# Antibody Fv substitutions against a FeoA family protein

Target, a FeoA family protein: MRPEVIPLAMCPEGCEGIVVEVNGGMGLIRRLAELGFTKGARVRVLHSSPPGPVLVMVKGSRIALGRGVAMRVMISLQEVI

Starting Fv: VH: QVQLQESGPGLVKPSETLSLTCTVSGFSVTDGFWHWVRQAPGKGLEWLGVINKSGRTLYNTPFTSRLTISVDTSKNQFSLKLSSVTAADTAVYYCARSLNFYFDHWGQGTLVTVSS VL: EIVLTQSPDFQSVTPKEKVTITCRASQSIFRWLHWYQQKPDQSPKLLIKHASELASGIPSRFSGSGSGTDFTLTINSLEAEDAATYYCQQRFSKPVTFGQGTKLEIK

The two are predicted to dock like this:
């Protein structure tokens, strides 16, 4: 495994992964947790076209994250198609 | 030793269906993602699509209406059907395996000619 | 879709020289860029993965660099058997795309 854990912003489109941590202040961590980005949560990248936002599926909801915020969500990359 | 081998007719008439099978040995088709890539004579590589062990597929946009990729885990094979072929579909067809976004194994390739 | 543009299309090179081939992506793909070598009448072979990681069994004269949109494949001391066509490939975004290829010949 070259990178085991990478920012969500860098995950290829269509990849799936597990949230490892969120890097930021408590306000950001709390806000992202309310959206479903908690340690162990499964996420799937639906669309990612830099420099635009990252569209993800988490807990059955489609969430658009700004690229800067997505750089702070750390993912353990899983199977992709 | 992972080995991929394409098989199927080398000559297909226009408007008919091109059909190829890739036989995988040394690895199970449950281990990785399975692609078809083609190369017209003298031209570059063109990705056609991918299938995983569950039968989920993704096709390159120009081929979505004509392309079917399927997998048979019991035979350790996956296959390609491309309908309504024309001379533009004449190419060497490769099967390939990916793990994590790059192609680590390729078949030998098989030339398919579309001609009346 | 992401267009990969290679440069040059063709290069005639002398053995033992340093050769540089570039690949430019139409948008950032971070380091999700891979290189393949295809010798005449053969299937492609993986050389470099993730921009700079040498694939198993590939001679150390091959190296890759770059991130974002600009990537380089380098052959530090060209050998005769390196005459081939070289392709870059990405799957950061769907669909998978390849560069148009760079053909190296010995002269």
């Amino acid at each position: 495994m070259r990178p085991e854990v990478i920012p969500l912003a860098m995950c290829p489109e269509g990849c799936e992964g597990i949230v490892v941590e969120v890097n930021g202040g408590m306000g950001l961590i709390r806000r992202l947790a309310e959206l479903g980005f908690t340690k162990g949560a499964r996420v799937r990248v639906l669309h990612s076209s830099p420099p635009g936002p990252v569209l993800v599926m988490v807990k059955g909801s489609r969430i658009a994250l700004g690229r800067g915020v997505a750089m702070r969500v750390m993912i353990s990359l899983q199977e992709v198609i | 030793q992972v080995q991929l081998q394409e098989s199927g007719p080398g000559l297909v008439k226009p408007s008919e269906t091109l059909s190829l099978t890739c036989t995988v040995s040394g690895f199970s088709v449950t281990d990785g993602f399975w692609h078809w890539v083609r190369q017209a004579p003298g031209k570059g590589l063109e990705w056609l699509g991918v299938i995983n062990k569950s039968g989920r597929t993704l096709y390159n946009t120009p081929f979505t209406s004509r392309l079917t990729i399927s997998v048979d885990t019991s035979k350790n094979q996956f296959s390609l059907k491309l309908s309504s072929v024309t001379a533009a579909d004449t190419a060497v067809y490769y099967c390939a395996r990916s793990l994590n976004f790059y192609f680590d194994h390729w078949g030998q390739g098989t030339l398919v000619t579309v001609s009346s | 879709e992401i267009v990969l543009t290679q440069s040059p299309d063709f290069q005639s090179v002398t053995p033992k020289e340093k050769v540089t081939i570039t690949c430019r992506a139409s948008q950032s793909i971070f380091r999700w860029l891979h290189w393949y070598q295809q010798k005449p009448d053969q299937s492609p072979k993986l050389l470099i993965k993730h921009a700079s990681e040498l694939a198993s069994g590939i001679p150390s004269r091959f190296s890759g660099s770059g991130s974002g949109t600009d990537f380089t494949l380098t052959i530090n001391s060209l050998e005769a058997e390196d005459a081939a066509t070289y392709y870059c490939q990405q799957r950061f975004s769907k669909p998978v795309t390849f560069g148009q290829g760079t053909k190296l010949e010995i002269k």

The site joins target residues A9 to C15, the loop from S48 to P50, and the C-terminal stretch around V80. The light chain covers the first two segments, while the heavy chain mainly meets the C-terminal end.

Binder residues carry H: or L: for heavy or light chain, and target residues have no prefix. Numbering is sequential along each chain. All structures and binding effects here are computed, and none is measured.

## H:N100K and L:S93Q

In the starting design, H:N100 in CDR-H3 has no stable partner, and L:S93 in CDR-L3 hydrogen-bonds to E13. The pair of substitutions is computed to be favorable, making this mutant the running best.

H:K100 forms a salt bridge with E4 and a backbone hydrogen bond to E79. L:Q93 lies against E13 and hydrogen-bonds to the S48 backbone. Longer reach plausibly helps, though this mutant cannot apportion the credit.

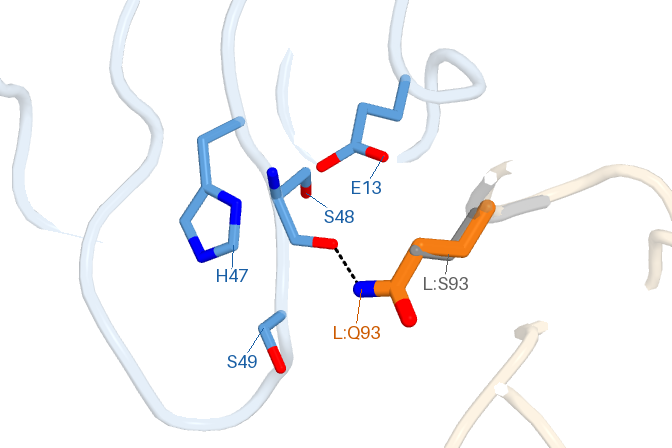
L:S93Q near E13, H47, S48 and S49, with the old side chain gray, the new one orange and target residues blue. Each close-up shows one of several predicted models, with close polar atoms joined by dashes; the discussion ignores those that don't recur across predictions.

## L:F92S and L:K94N

In CDR-L3, L:F92 rests against C11, P12, S48 and P50, while L:K94 only grazes E13, G14 and I81. The result is a large predicted loss, so the running best stands.

L:S92 keeps only the backbone hydrogen bond with E13, which the L:N94 backbone also engages. Losing the ring's nonpolar surface is the likely cause, although neither substitution is isolated.

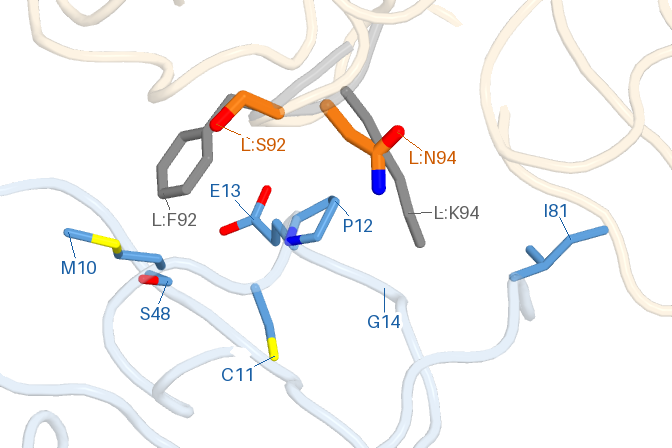
L:F92S and L:K94N with M10 to G14, S48 and I81.

## L:Q27L

L:Q27 in CDR-L1 hydrogen-bonds to S49. Leucine here is expected to enhance affinity and is carried forward.

L:L27 trades that bond for packing against S49 and P50. A nonpolar side chain probably gains more beside the proline ring than an amide does from a bond that competes with water.

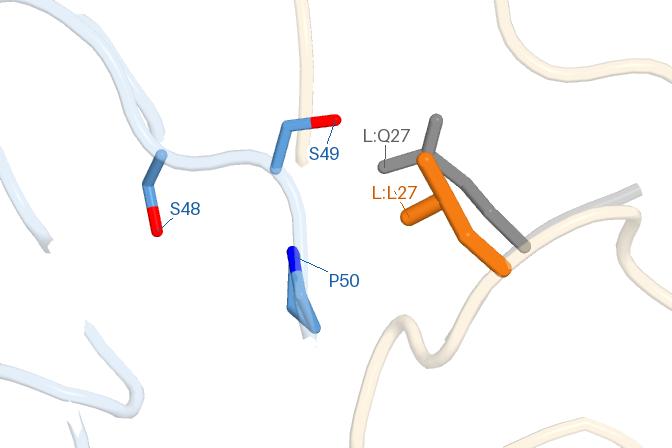
L:Q27L beside S48, S49 and P50.

## H:V50E and L:F92L

H:V50 in CDR-H2 touches I81, and L:F92 spans M10 to P12, S48 and P50. This mutant is computed to be strongly unfavorable and is dropped.

H:E50 finds no lasting partner, and L:L92 merely brushes the target, losing the backbone bond with E13. A charge beside isoleucine may be costly, leucine may replace a flat ring poorly, or both.

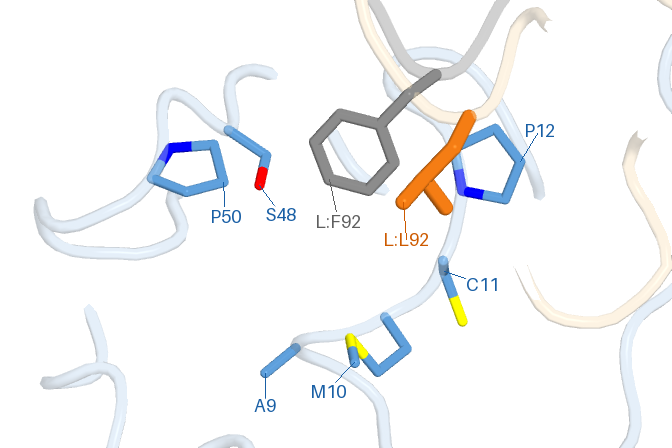
L:F92L with A9 to P12, S48 and P50.

## L:R91N and L:F92S

L:R91 in CDR-L3 hydrogen-bonds to the backbones of E13 and I81, and L:F92 bridges the P12 and P50 loops. Replacing both is expected to reduce affinity sharply, and neither substitution is kept.

L:N91 hardly reaches P12 and V80, and L:S92 retains only its backbone bond. Every mutant lacking L:F92 fares badly, which implicates the ring, though each carries a second change.

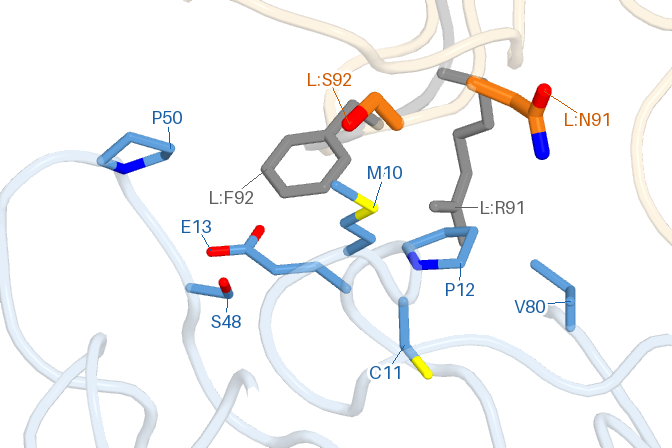
L:R91N and L:F92S with M10 to E13, S48, P50 and V80.

## L:S28T and L:F30V

In CDR-L1, L:S28 touches P50, and L:F30 covers A9, M10 and P50. The predicted loss is large, leaving the running best unchanged.

L:T28 still meets P50, but L:V30 reaches only M10. Valine seems too short to span this nonpolar patch.

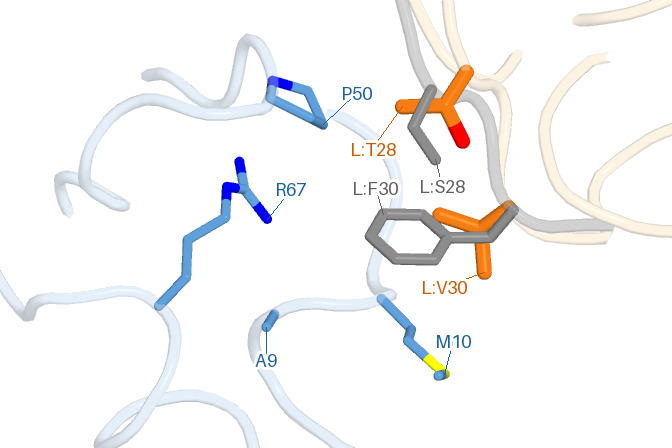
L:S28T and L:F30V near A9, M10, P50 and R67.

## L:F30V

Here only L:F30, the ring over A9, M10 and P50, changes. Valine is computed to be unfavorable and is not retained.

Again it holds only M10, and L:L27 slips off S49 and P50, suggesting that the ring also steadies its neighbors. The predicted loss is milder than with L:S28T included, so threonine may add a cost that its contacts do not explain.

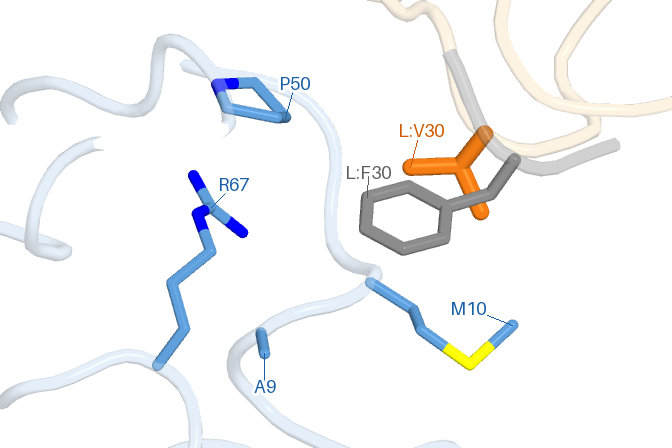
L:F30V near A9, M10, P50 and R67.

## L:L27N and L:S28W

L:L27 lies against S49 and P50, and L:S28 also meets P50. Together these substitutions are expected to reduce affinity, so both are set aside.

L:N27 hydrogen-bonds to the P50 backbone and L:W28 covers M10 and P50, but L:F30 loses A9 and P50. Tryptophan may compete for the phenylalanine's patch, and removing leucine may contribute too.

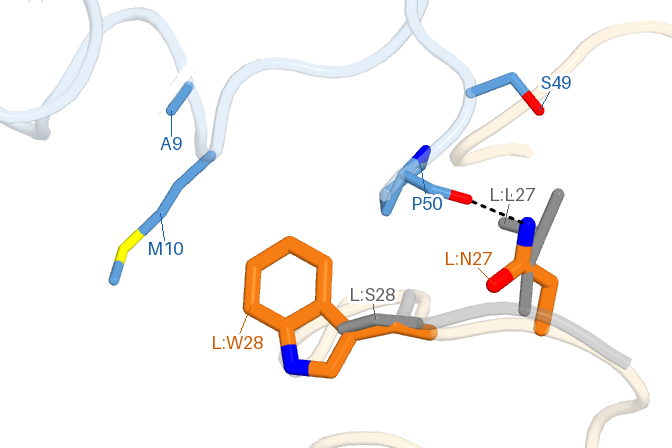
L:L27N and L:S28W with A9, M10, S49 and P50.

## H:T57S

H:T57 in CDR-H2 makes no persistent contact with the target. Serine is computed to be about neutral, and the running best keeps threonine.

H:S57 is equally unengaged, so the missing methyl group probably matters little.

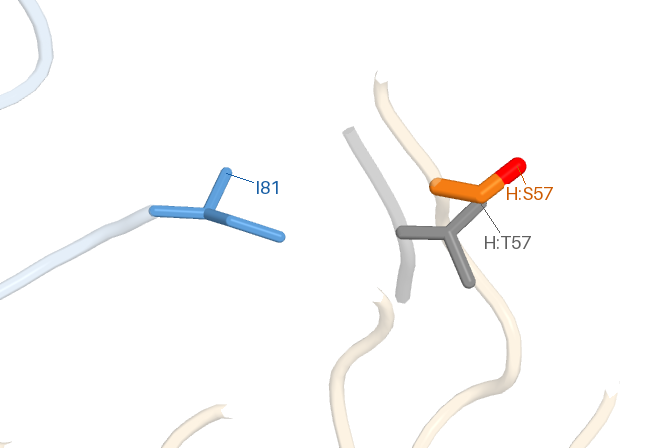
H:T57S with target I81.

## L:Q93S

L:Q93 leans on E13 and hydrogen-bonds to S49 and the S48 backbone. Restoring the starting serine gives a predicted loss, so glutamine stays.

L:S93 bonds only to E13, and L:L27 loses S49 and P50. This supports a contribution from glutamine itself in the first mutant, probably because it reaches both target loops.

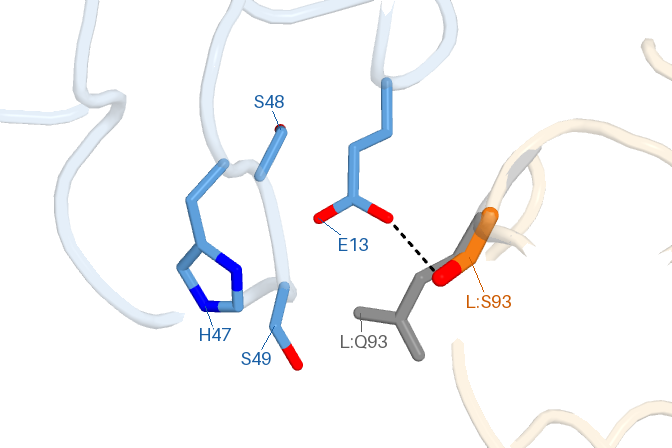
L:Q93S with E13, H47, S48 and S49.

## L:P95L

L:P95 in CDR-L3 has no regular partner on the target. Leucine brings a predicted gain and joins the running best.

L:L95 makes no stable contact either, so the contacts do not explain the result. Removing proline's backbone constraint might let the loop settle differently.

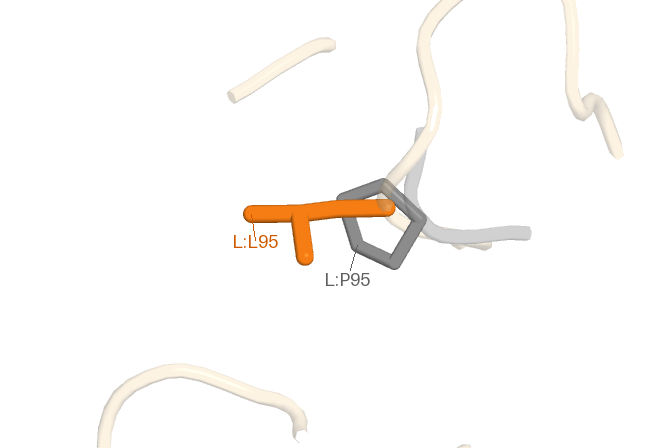
L:P95L, with no target residue close enough to draw.

## L:L27Y

In the running best, L:L27 sits against P50. Tyrosine is computed to be strongly unfavorable, and leucine remains.

L:Y27 only skims P50, and L:S28 loses its hold there too. The position seems to suit a moderate aliphatic side chain better than a bulky ring.

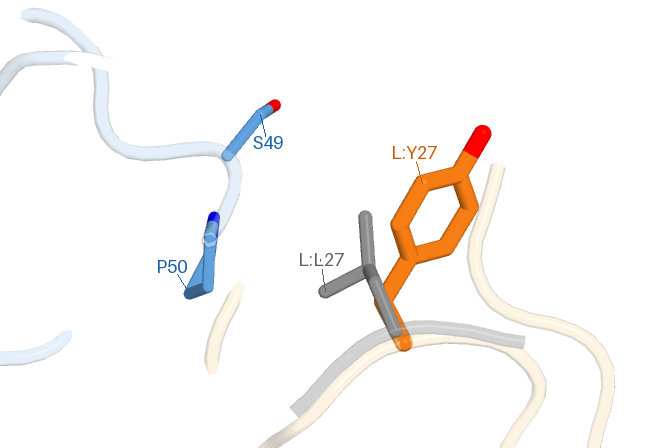
L:L27Y beside S49 and P50.

## L:F30M and L:K94H

L:F30 covers A9, M10 and P50, while L:K94 touches E13 and bonds to it through its own backbone. The mutant is expected to reduce affinity and is dropped.

L:H94 preserves the E13 interactions, whereas L:M30 keeps only M10. The resemblance to valine points to the missing ring, although histidine's share is untested.

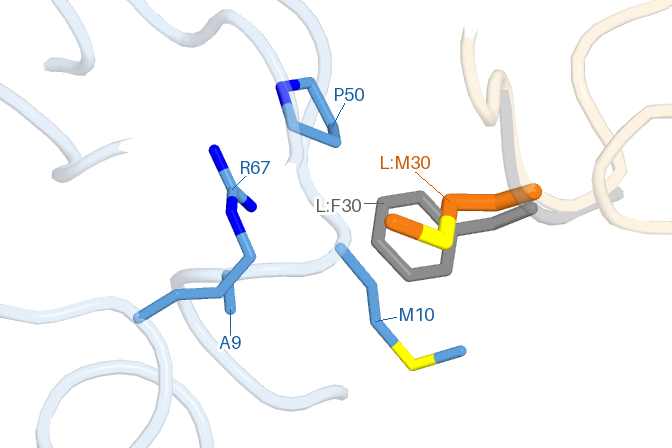
L:F30M near A9, M10, P50 and R67.

## L:R91G

L:R91 hydrogen-bonds to the E13 backbone. A predicted loss follows the change to glycine, so arginine is retained.

L:G91 makes only glancing contact with P12. The lost bond is a likely cause, perhaps along with added loop flexibility.

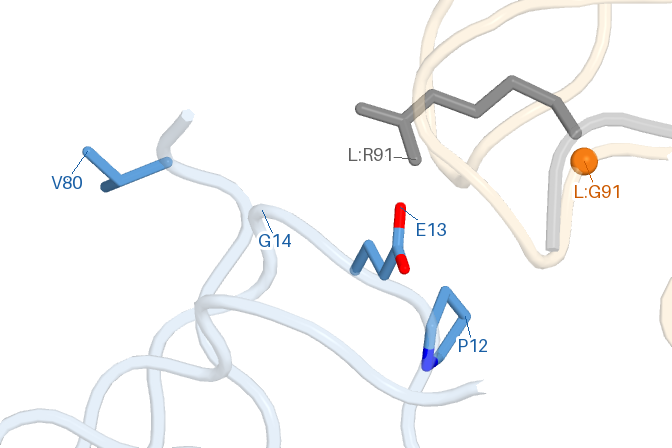
L:R91G with P12, E13, G14 and V80.

## L:W32S

L:W32 in CDR-L1 rests on P12 and hydrogen-bonds to the M10 backbone. Serine is expected to reduce affinity greatly and is not adopted.

L:S32 no longer engages the target. H:F101 also loses C15, L:S28 loses P50 and L:F30 loses A9. The indole offers both a broad face and a hydrogen-bond donor, and it probably helps seat the surrounding interface.

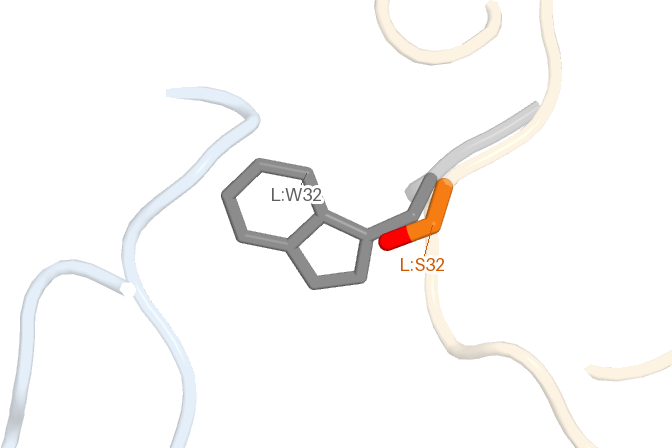
L:W32S with the old binder laid onto the new pose, and no target residue close enough to draw.

## The overall best design

Final Fv: VH: QVQLQESGPGLVKPSETLSLTCTVSGFSVTDGFWHWVRQAPGKGLEWLGVINKSGRTLYNTPFTSRLTISVDTSKNQFSLKLSSVTAADTAVYYCARSLKFYFDHWGQGTLVTVSS VL: EIVLTQSPDFQSVTPKEKVTITCRASLSIFRWLHWYQQKPDQSPKLLIKHASELASGIPSRFSGSGSGTDFTLTINSLEAEDAATYYCQQRFQKLVTFGQGTKLEIK

This design carries H:N100K, L:Q27L, L:S93Q and L:P95L. It shows a large predicted gain over the start, and its interface is modelled with confidence.

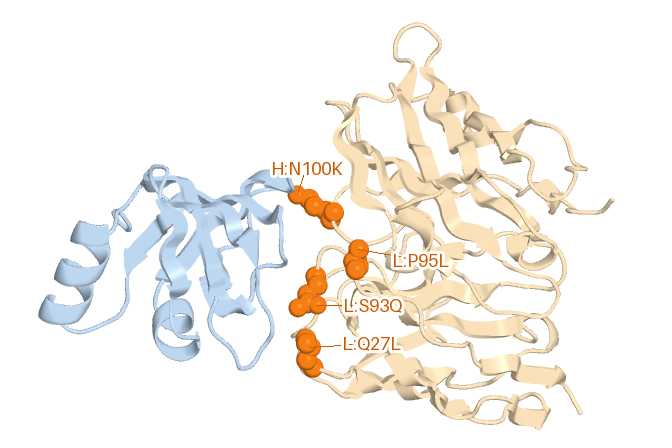
The final complex, with the target pale blue, the binder pale orange and side chains that differ from the start as orange spheres.

## What this target wants from a binder

The predictions favor aromatic side chains over the largely nonpolar surface of A9, M10, P12 and P50. Single substitutions support L:W32 and L:F30, and paired ones point to L:F92. Beside them, leucine is preferred at L:27, and the small L:S28 fits against P50.

The favored polar contacts often use the target's backbone: L:R91 bonds to that of E13, and L:Q93 reaches across to that of S48. The backbones of L:F92 and L:K94 also hold E13. H:F33 and H:F101 cover V80, though neither is varied. Leucine is favored at L:95 without direct contact, while H:K100 is never tested alone and keeps no stable contact in the final model.

The predictions argue against shrinking the light-chain aromatics, shortening L:R91 or L:Q93, and putting tyrosine at L:27. Less certainly, they also disfavor enlarging L:S28 or placing an acidic side chain at H:50.